A binder at this site on the bacterial heme-binding protein has to satisfy two kinds of chemistry at once. The target's helices set acidic and basic side chains among hydrophobic ones, with a loop of glycines and serines alongside, so covering the greasy patches means also providing for the charges between them.

Target sequence: MKNLTLITAQELLARGVDLMRHYPGKAACFSVCDQYGFLISFWRMDDAPVRSIQLAQQKAYTCARIGSGTDAFLARLRREDIPIAYFCDPLLTALPGGAVLHGGQGNVIGGVGVSGLAPDEDQAIANKLAGSISGSGIEQT

Starting antibody Fv: VH: QVQLVQSGAEVKKPGSSVKVSCKASGGTFTSDITHWVRQAPGQGLEWIGRINTLFDSTNYNQKFKGRATITADKSTSTAYMELSSLRSEDTAVYYCARPGFLKTGALDYWGQGTLVTVSS VL: QIQLTQSPSSLSASVGDRVTITCSASSSIKIIYWYQQKPGKAPKAWIYYTDFLESGVPSRFSGSGSGTDYTLTISSLQPEDFATYYCQQENFFLLTFGGGTKVEIK

H: and L: mark the binder's heavy and light chains, residues without a prefix are the target's, and numbering runs sequentially along each chain. All structures and binding effects here come from computation and would take experiments to confirm. Each step makes one change to the best design so far.

Suppose someone swaps in arginine in place of H:Lys103. Is that an upgrade for binding? Yes, a predicted upgrade, and it is carried forward. The lysine in CDR-H3 rests against Asp18, while arginine keeps that contact and adds a salt bridge to it. Both sit near the like charge of Arg21. Nearby, H:Thr104 gains a hydrogen bond to Glu11, although L:Glu54 loses its salt bridge to Arg21. Arginine's broad guanidinium group pairs well with a carboxylate, and the new bonds plausibly outweigh the loss.

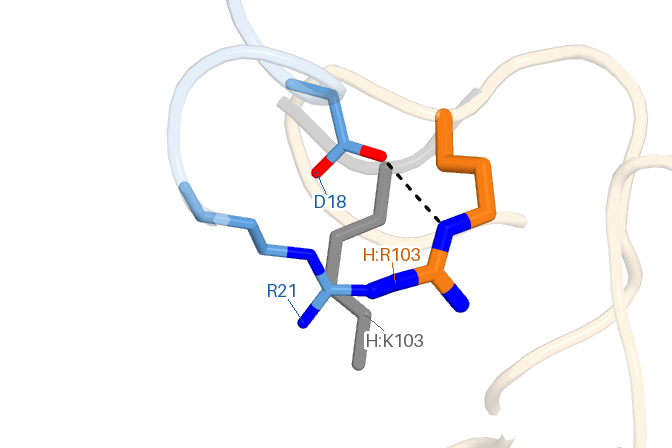
Arginine in place of H:Lys103, with the old side chain gray, the new one orange and the target's Asp18 and Arg21 blue. The close-ups each come from a single predicted structure, whose polar contacts are dashed; the text counts only contacts that most of the models share.

Does isoleucine in place of L:Phe92 favour binding or disfavour it? The prediction disfavours it, so phenylalanine stays. In CDR-L3, the ring lies against Ile109, Ile133 and Gly137. With isoleucine the binder shifts, and the residue meets Thr8, Glu11, Leu12 and Ile133, making a backbone hydrogen bond with Ser132. The shorter, branched side chain no longer reaches Ile109, and its new contacts apparently do not compensate.

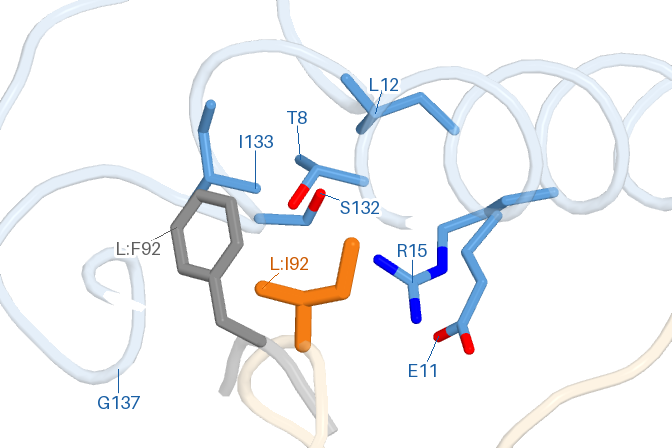
Isoleucine in place of L:Phe92 near Thr8, Glu11, Leu12 and Ile133, with the old binder laid onto the new pose.

Would glutamine in place of L:Glu54 leave the binder holding the target any differently? Yes, it is predicted to bind more weakly, and the change is dropped. This CDR-L2 glutamate now only grazes Arg21, and glutamine makes no lasting contact with the target. Charges attract even without a salt bridge, so the acid may still help to offset the repulsion between Arg21 and H:Arg103.

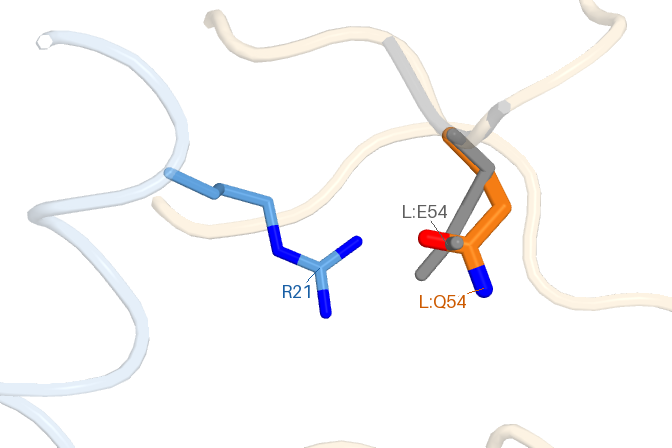
Glutamine in place of L:Glu54, shown with Arg21.

With leucine in place of L:Ile31, how well does this binder bind? By the prediction, about as well as before, so isoleucine remains. In CDR-L1, isoleucine touches Gly131 and Ser132. Leucine keeps both and reaches Lys128, while L:Asn91 loses contact with Gly135. This stretch of helix seems to accept either shape of hydrophobic side chain.

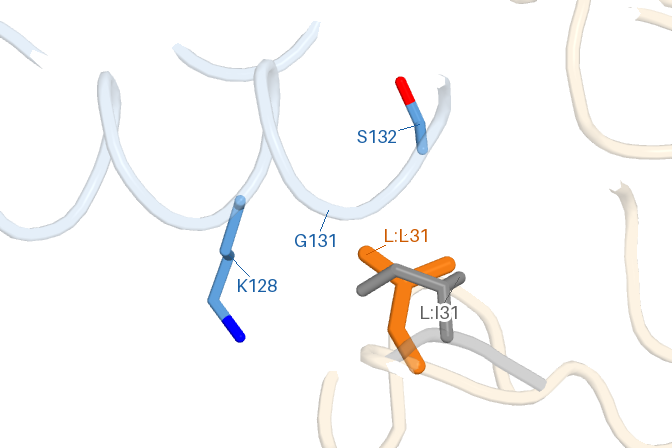
Leucine in place of L:Ile31, beside Lys128, Gly131 and Ser132.

Should we expect asparagine in place of L:Lys30 to boost binding? No, expect a decline, which leaves lysine in place. Both residues touch Gly131 from CDR-L1. L:Asn91 again loses Gly135, but that loss carries no evident cost in the previous step, so the contacts do not explain this result. Lysine's length or charge may matter.

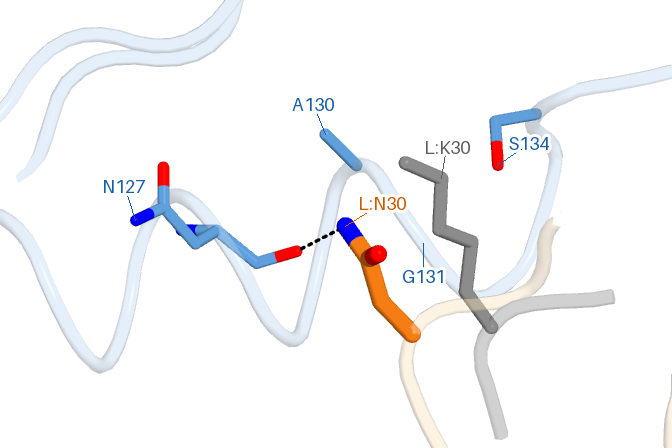
Asparagine in place of L:Lys30, with Asn127, Ala130, Gly131 and Ser134.

Suppose threonine goes in place of H:Phe55. Would binding benefit? No, the predicted downgrade is large, and the change is discarded. The CDR-H2 phenylalanine covers Leu6, Ile7 and Gln10 on the target's first helix. With threonine, the binder cannot be placed reliably on the target. A small polar side chain probably cannot replace a broad ring over this largely hydrophobic patch.

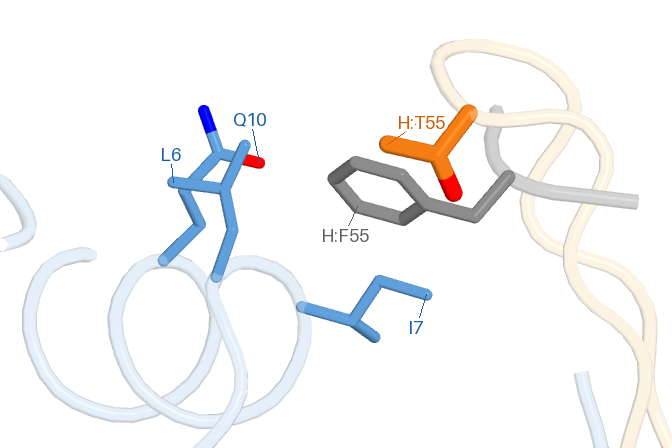
Threonine in place of H:Phe55, with Leu6, Ile7 and Gln10.

Does leucine in place of L:Phe52 work for binding or against it? For it, as computed, and leucine joins the best design so far. The CDR-L2 ring contacts Leu19, His22 and Lys128, and leucine gives up Leu19. Meanwhile L:Tyr49 settles against Lys128 and Ser132, and H:Thr104 trades its hydrogen bond to Glu11 for one from its backbone to Arg15. Less bulk here may let the surrounding residues fit better.

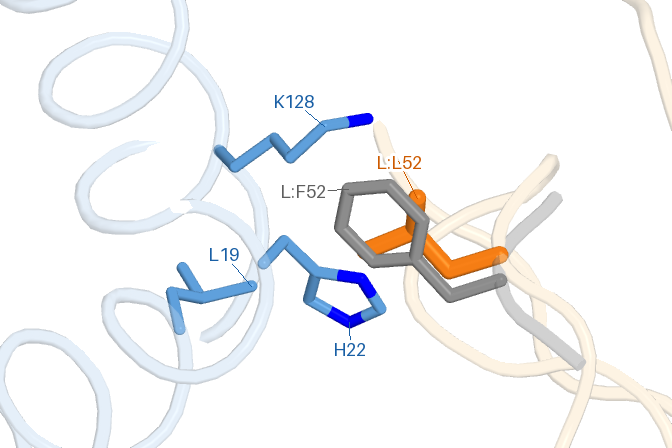
Leucine in place of L:Phe52, beside Leu19, His22 and Lys128.

Would threonine in place of L:Lys30 make the binder bind any differently from the best design so far? Yes, far more weakly in the prediction, so lysine is kept. Lysine lies against Gly131, whereas the threonine variant has no dependable bound structure from which to read contacts. Asparagine and threonine both remove length and positive charge, and threonine's branching close to the backbone might also disturb the loop.

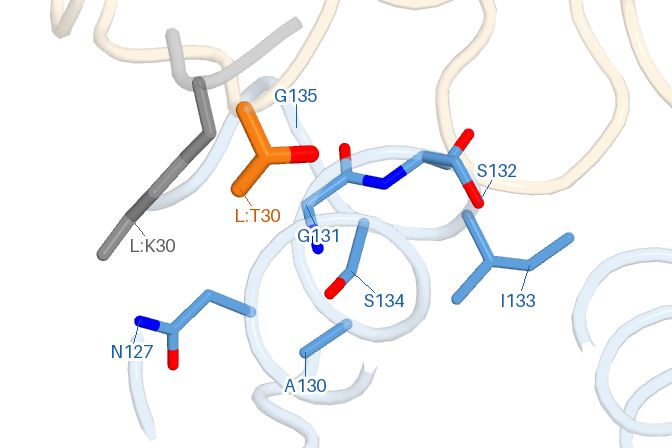
Threonine in place of L:Lys30 near Gly131 and its neighbours, with the variant laid onto the earlier design's pose.

After putting glycine in place of L:Tyr49, how well does the binder bind? Probably far less well, according to the computation, and tyrosine stays. This CDR-L2 residue lies across Leu19, Lys128 and Ser132, and its backbone hydrogen-bonds to Lys128. With glycine, the binder's position becomes uncertain. Removing the ring likely leaves a gap between helices, and glycine may loosen the loop as well.

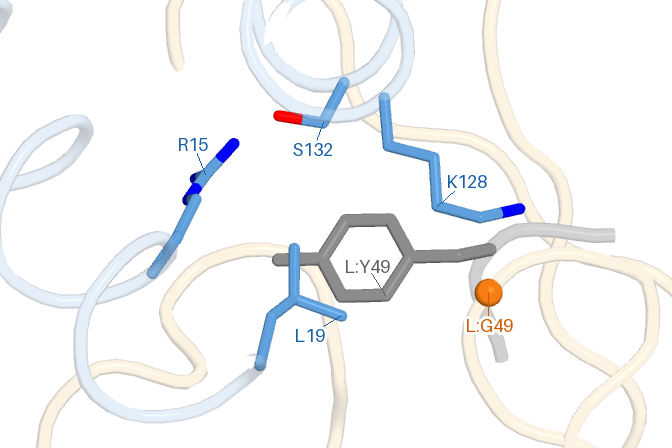
Glycine in place of L:Tyr49 near Arg15, Leu19, Lys128 and Ser132, with the variant laid onto the earlier design's pose.

Is tyrosine in place of L:Phe92 likely to boost binding? No, a steep decline is expected, and the change is set aside. Both rings contact Gly103, Ile109, Ile133 and Ser134, and both residues make a backbone hydrogen bond with Ile133. Tyrosine even adds a hydrogen bond to the backbone of His102, and L:Ser28 gains one to Ser136. These contacts do not account for the decline. One possibility is that burying a hydroxyl beside the isoleucines costs more than its bond repays.

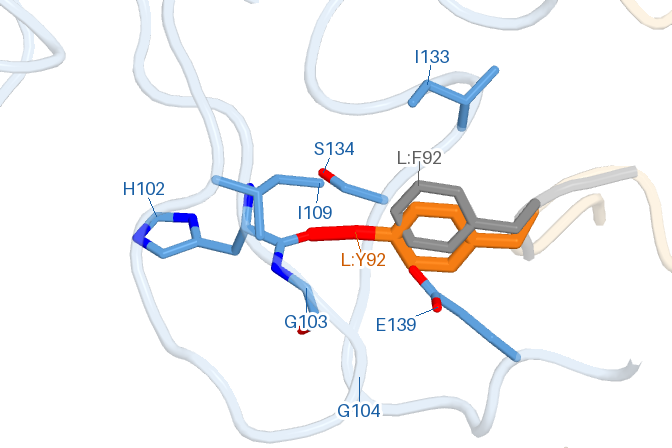
Tyrosine in place of L:Phe92, among His102, Gly103, Ile109, Ile133 and Ser134.

Suppose someone puts leucine in place of H:Phe101. Would that be an upgrade? No, it is a predicted downgrade, so phenylalanine remains. This CDR-H3 ring only brushes Asp18, and leucine has no consistent contact with the target. H:Thr104 loses its backbone hydrogen bond to Arg15, although L:Asn91 gains a bond to the backbone of Gly137. The ring may serve mainly to support its own loop.

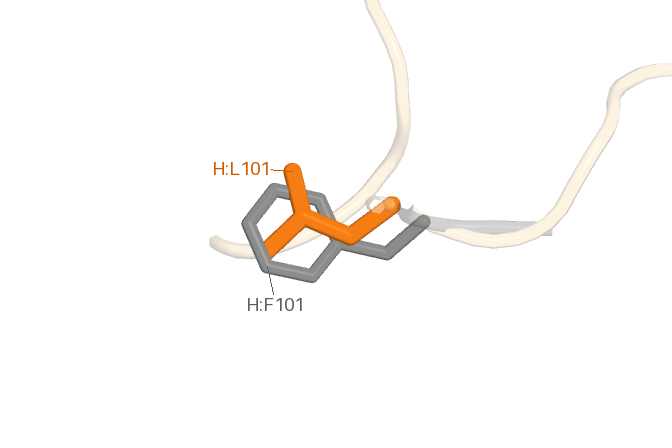
Leucine in place of H:Phe101, with no target residue close enough to draw.

Does leucine in place of L:Asn91 favour binding or disfavour it? It strongly disfavours modelled binding and is not kept. The CDR-L3 asparagine merely skims Ile133, Ser134 and Gly135, yet the leucine variant yields no trustworthy complex. Such light contacts do not explain so large an effect. The polar amide may help to shape CDR-L3 or suit the exposed backbone of the target's loop.

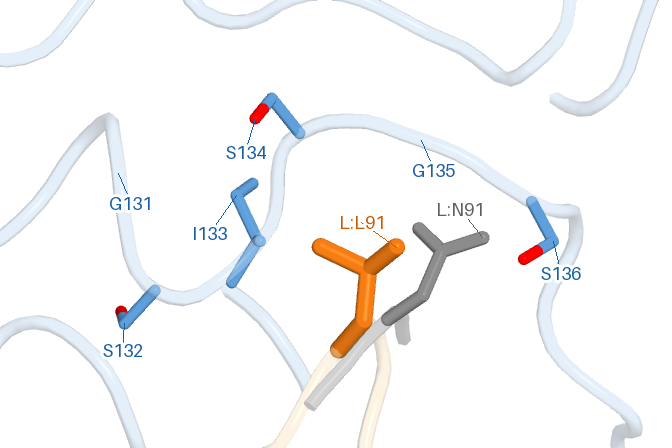
Leucine in place of L:Asn91, with the stretch from Gly131 to Ser136.

Would threonine in place of H:Ala106 alter how the binder binds? Yes, it is predicted to bind more strongly, and the change is carried forward. Neither residue keeps a contact with the target from this CDR-H3 position. Elsewhere, H:Ile33 comes to rest against Glu11, and H:Thr104 loses its backbone hydrogen bond to Arg15. The benefit is presumably indirect, perhaps through the way the loop sits, but the contacts do not settle it.

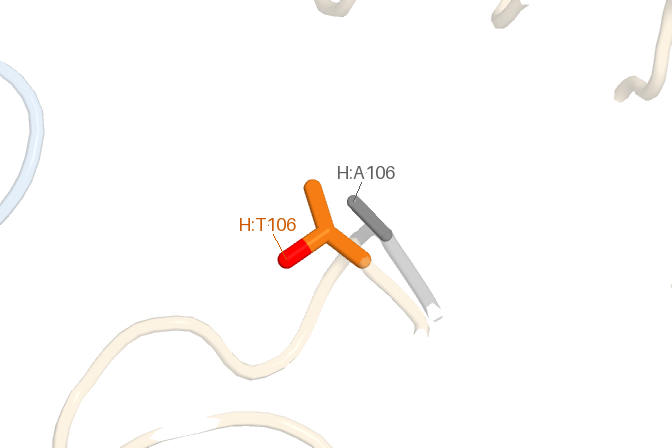
Threonine in place of H:Ala106, with no target residue near enough to show.

With isoleucine in place of H:Thr104, how well does the binder bind? Far less well than before, by the prediction, so threonine stays. In CDR-H3 it now lies against Glu11 and hydrogen-bonds to that residue's backbone and to Arg15. Isoleucine touches Glu11 and Ala14 but makes neither bond, and among other rearrangements H:Ile33 leaves Glu11. Both side chains branch in the same place, which points to the lost hydroxyl, perhaps with the added bulk, as the cause.

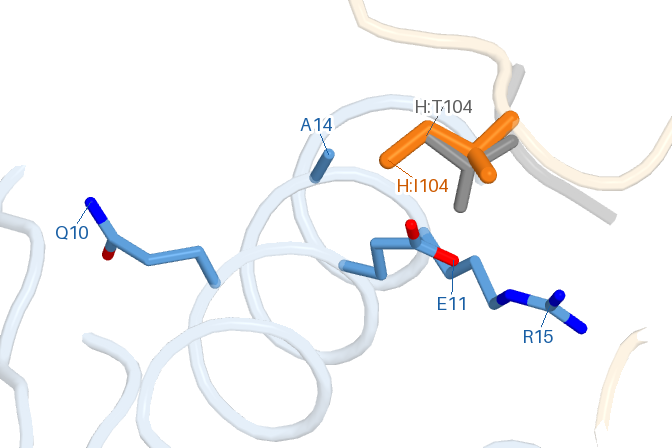
Isoleucine in place of H:Thr104, beside Gln10, Glu11, Ala14 and Arg15.

The best design of the series combines H:Arg103, H:Thr106 and L:Leu52. It is predicted to bind far better than the start, with a confidently modelled interface.

Final sequence: VH: QVQLVQSGAEVKKPGSSVKVSCKASGGTFTSDITHWVRQAPGQGLEWIGRINTLFDSTNYNQKFKGRATITADKSTSTAYMELSSLRSEDTAVYYCARPGFLRTGTLDYWGQGTLVTVSS VL: QIQLTQSPSSLSASVGDRVTITCSASSSIKIIYWYQQKPGKAPKAWIYYTDLLESGVPSRFSGSGSGTDYTLTISSLQPEDFATYYCQQENFFLLTFGGGTKVEIK

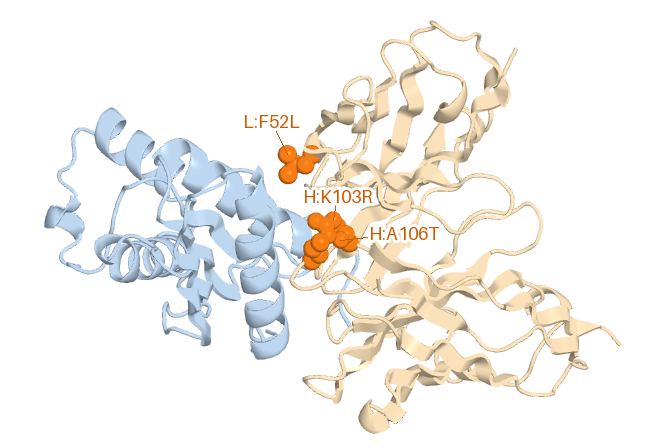
The whole final complex, with the target pale blue, the binder pale orange and side chains that differ from the start as orange spheres.

Along the target's first helix, the predictions favour matched charges and hydrogen bonds. H:Arg50 and H:Asn52 meet Glu11 and L:Glu90 pairs with Arg15, while on another helix L:Asp51 pairs with Lys128, though no step tests these. The comparisons support arginine at H:103 opposite Asp18, a small hydroxyl-bearing residue at H:104 between Glu11 and Arg15, and an acid at L:54 near Arg21.

Around those polar contacts, the predictions favour rings at H:Phe55 over Leu6 and Ile7, at L:Tyr49 across Leu19 and Lys128, and at L:Phe92 against Ile109 and Ile133, where neither isoleucine nor tyrosine substitutes. Leucine does better than phenylalanine at L:52, and L:31 takes isoleucine or leucine. Residues with little direct contact count too, with lysine preferred at L:30, asparagine at L:91, phenylalanine at H:101 and threonine at H:106. The changes to avoid are shrinking the favoured rings, removing the charge at L:30 or L:54, and putting a hydrophobic side chain at H:104 or L:91.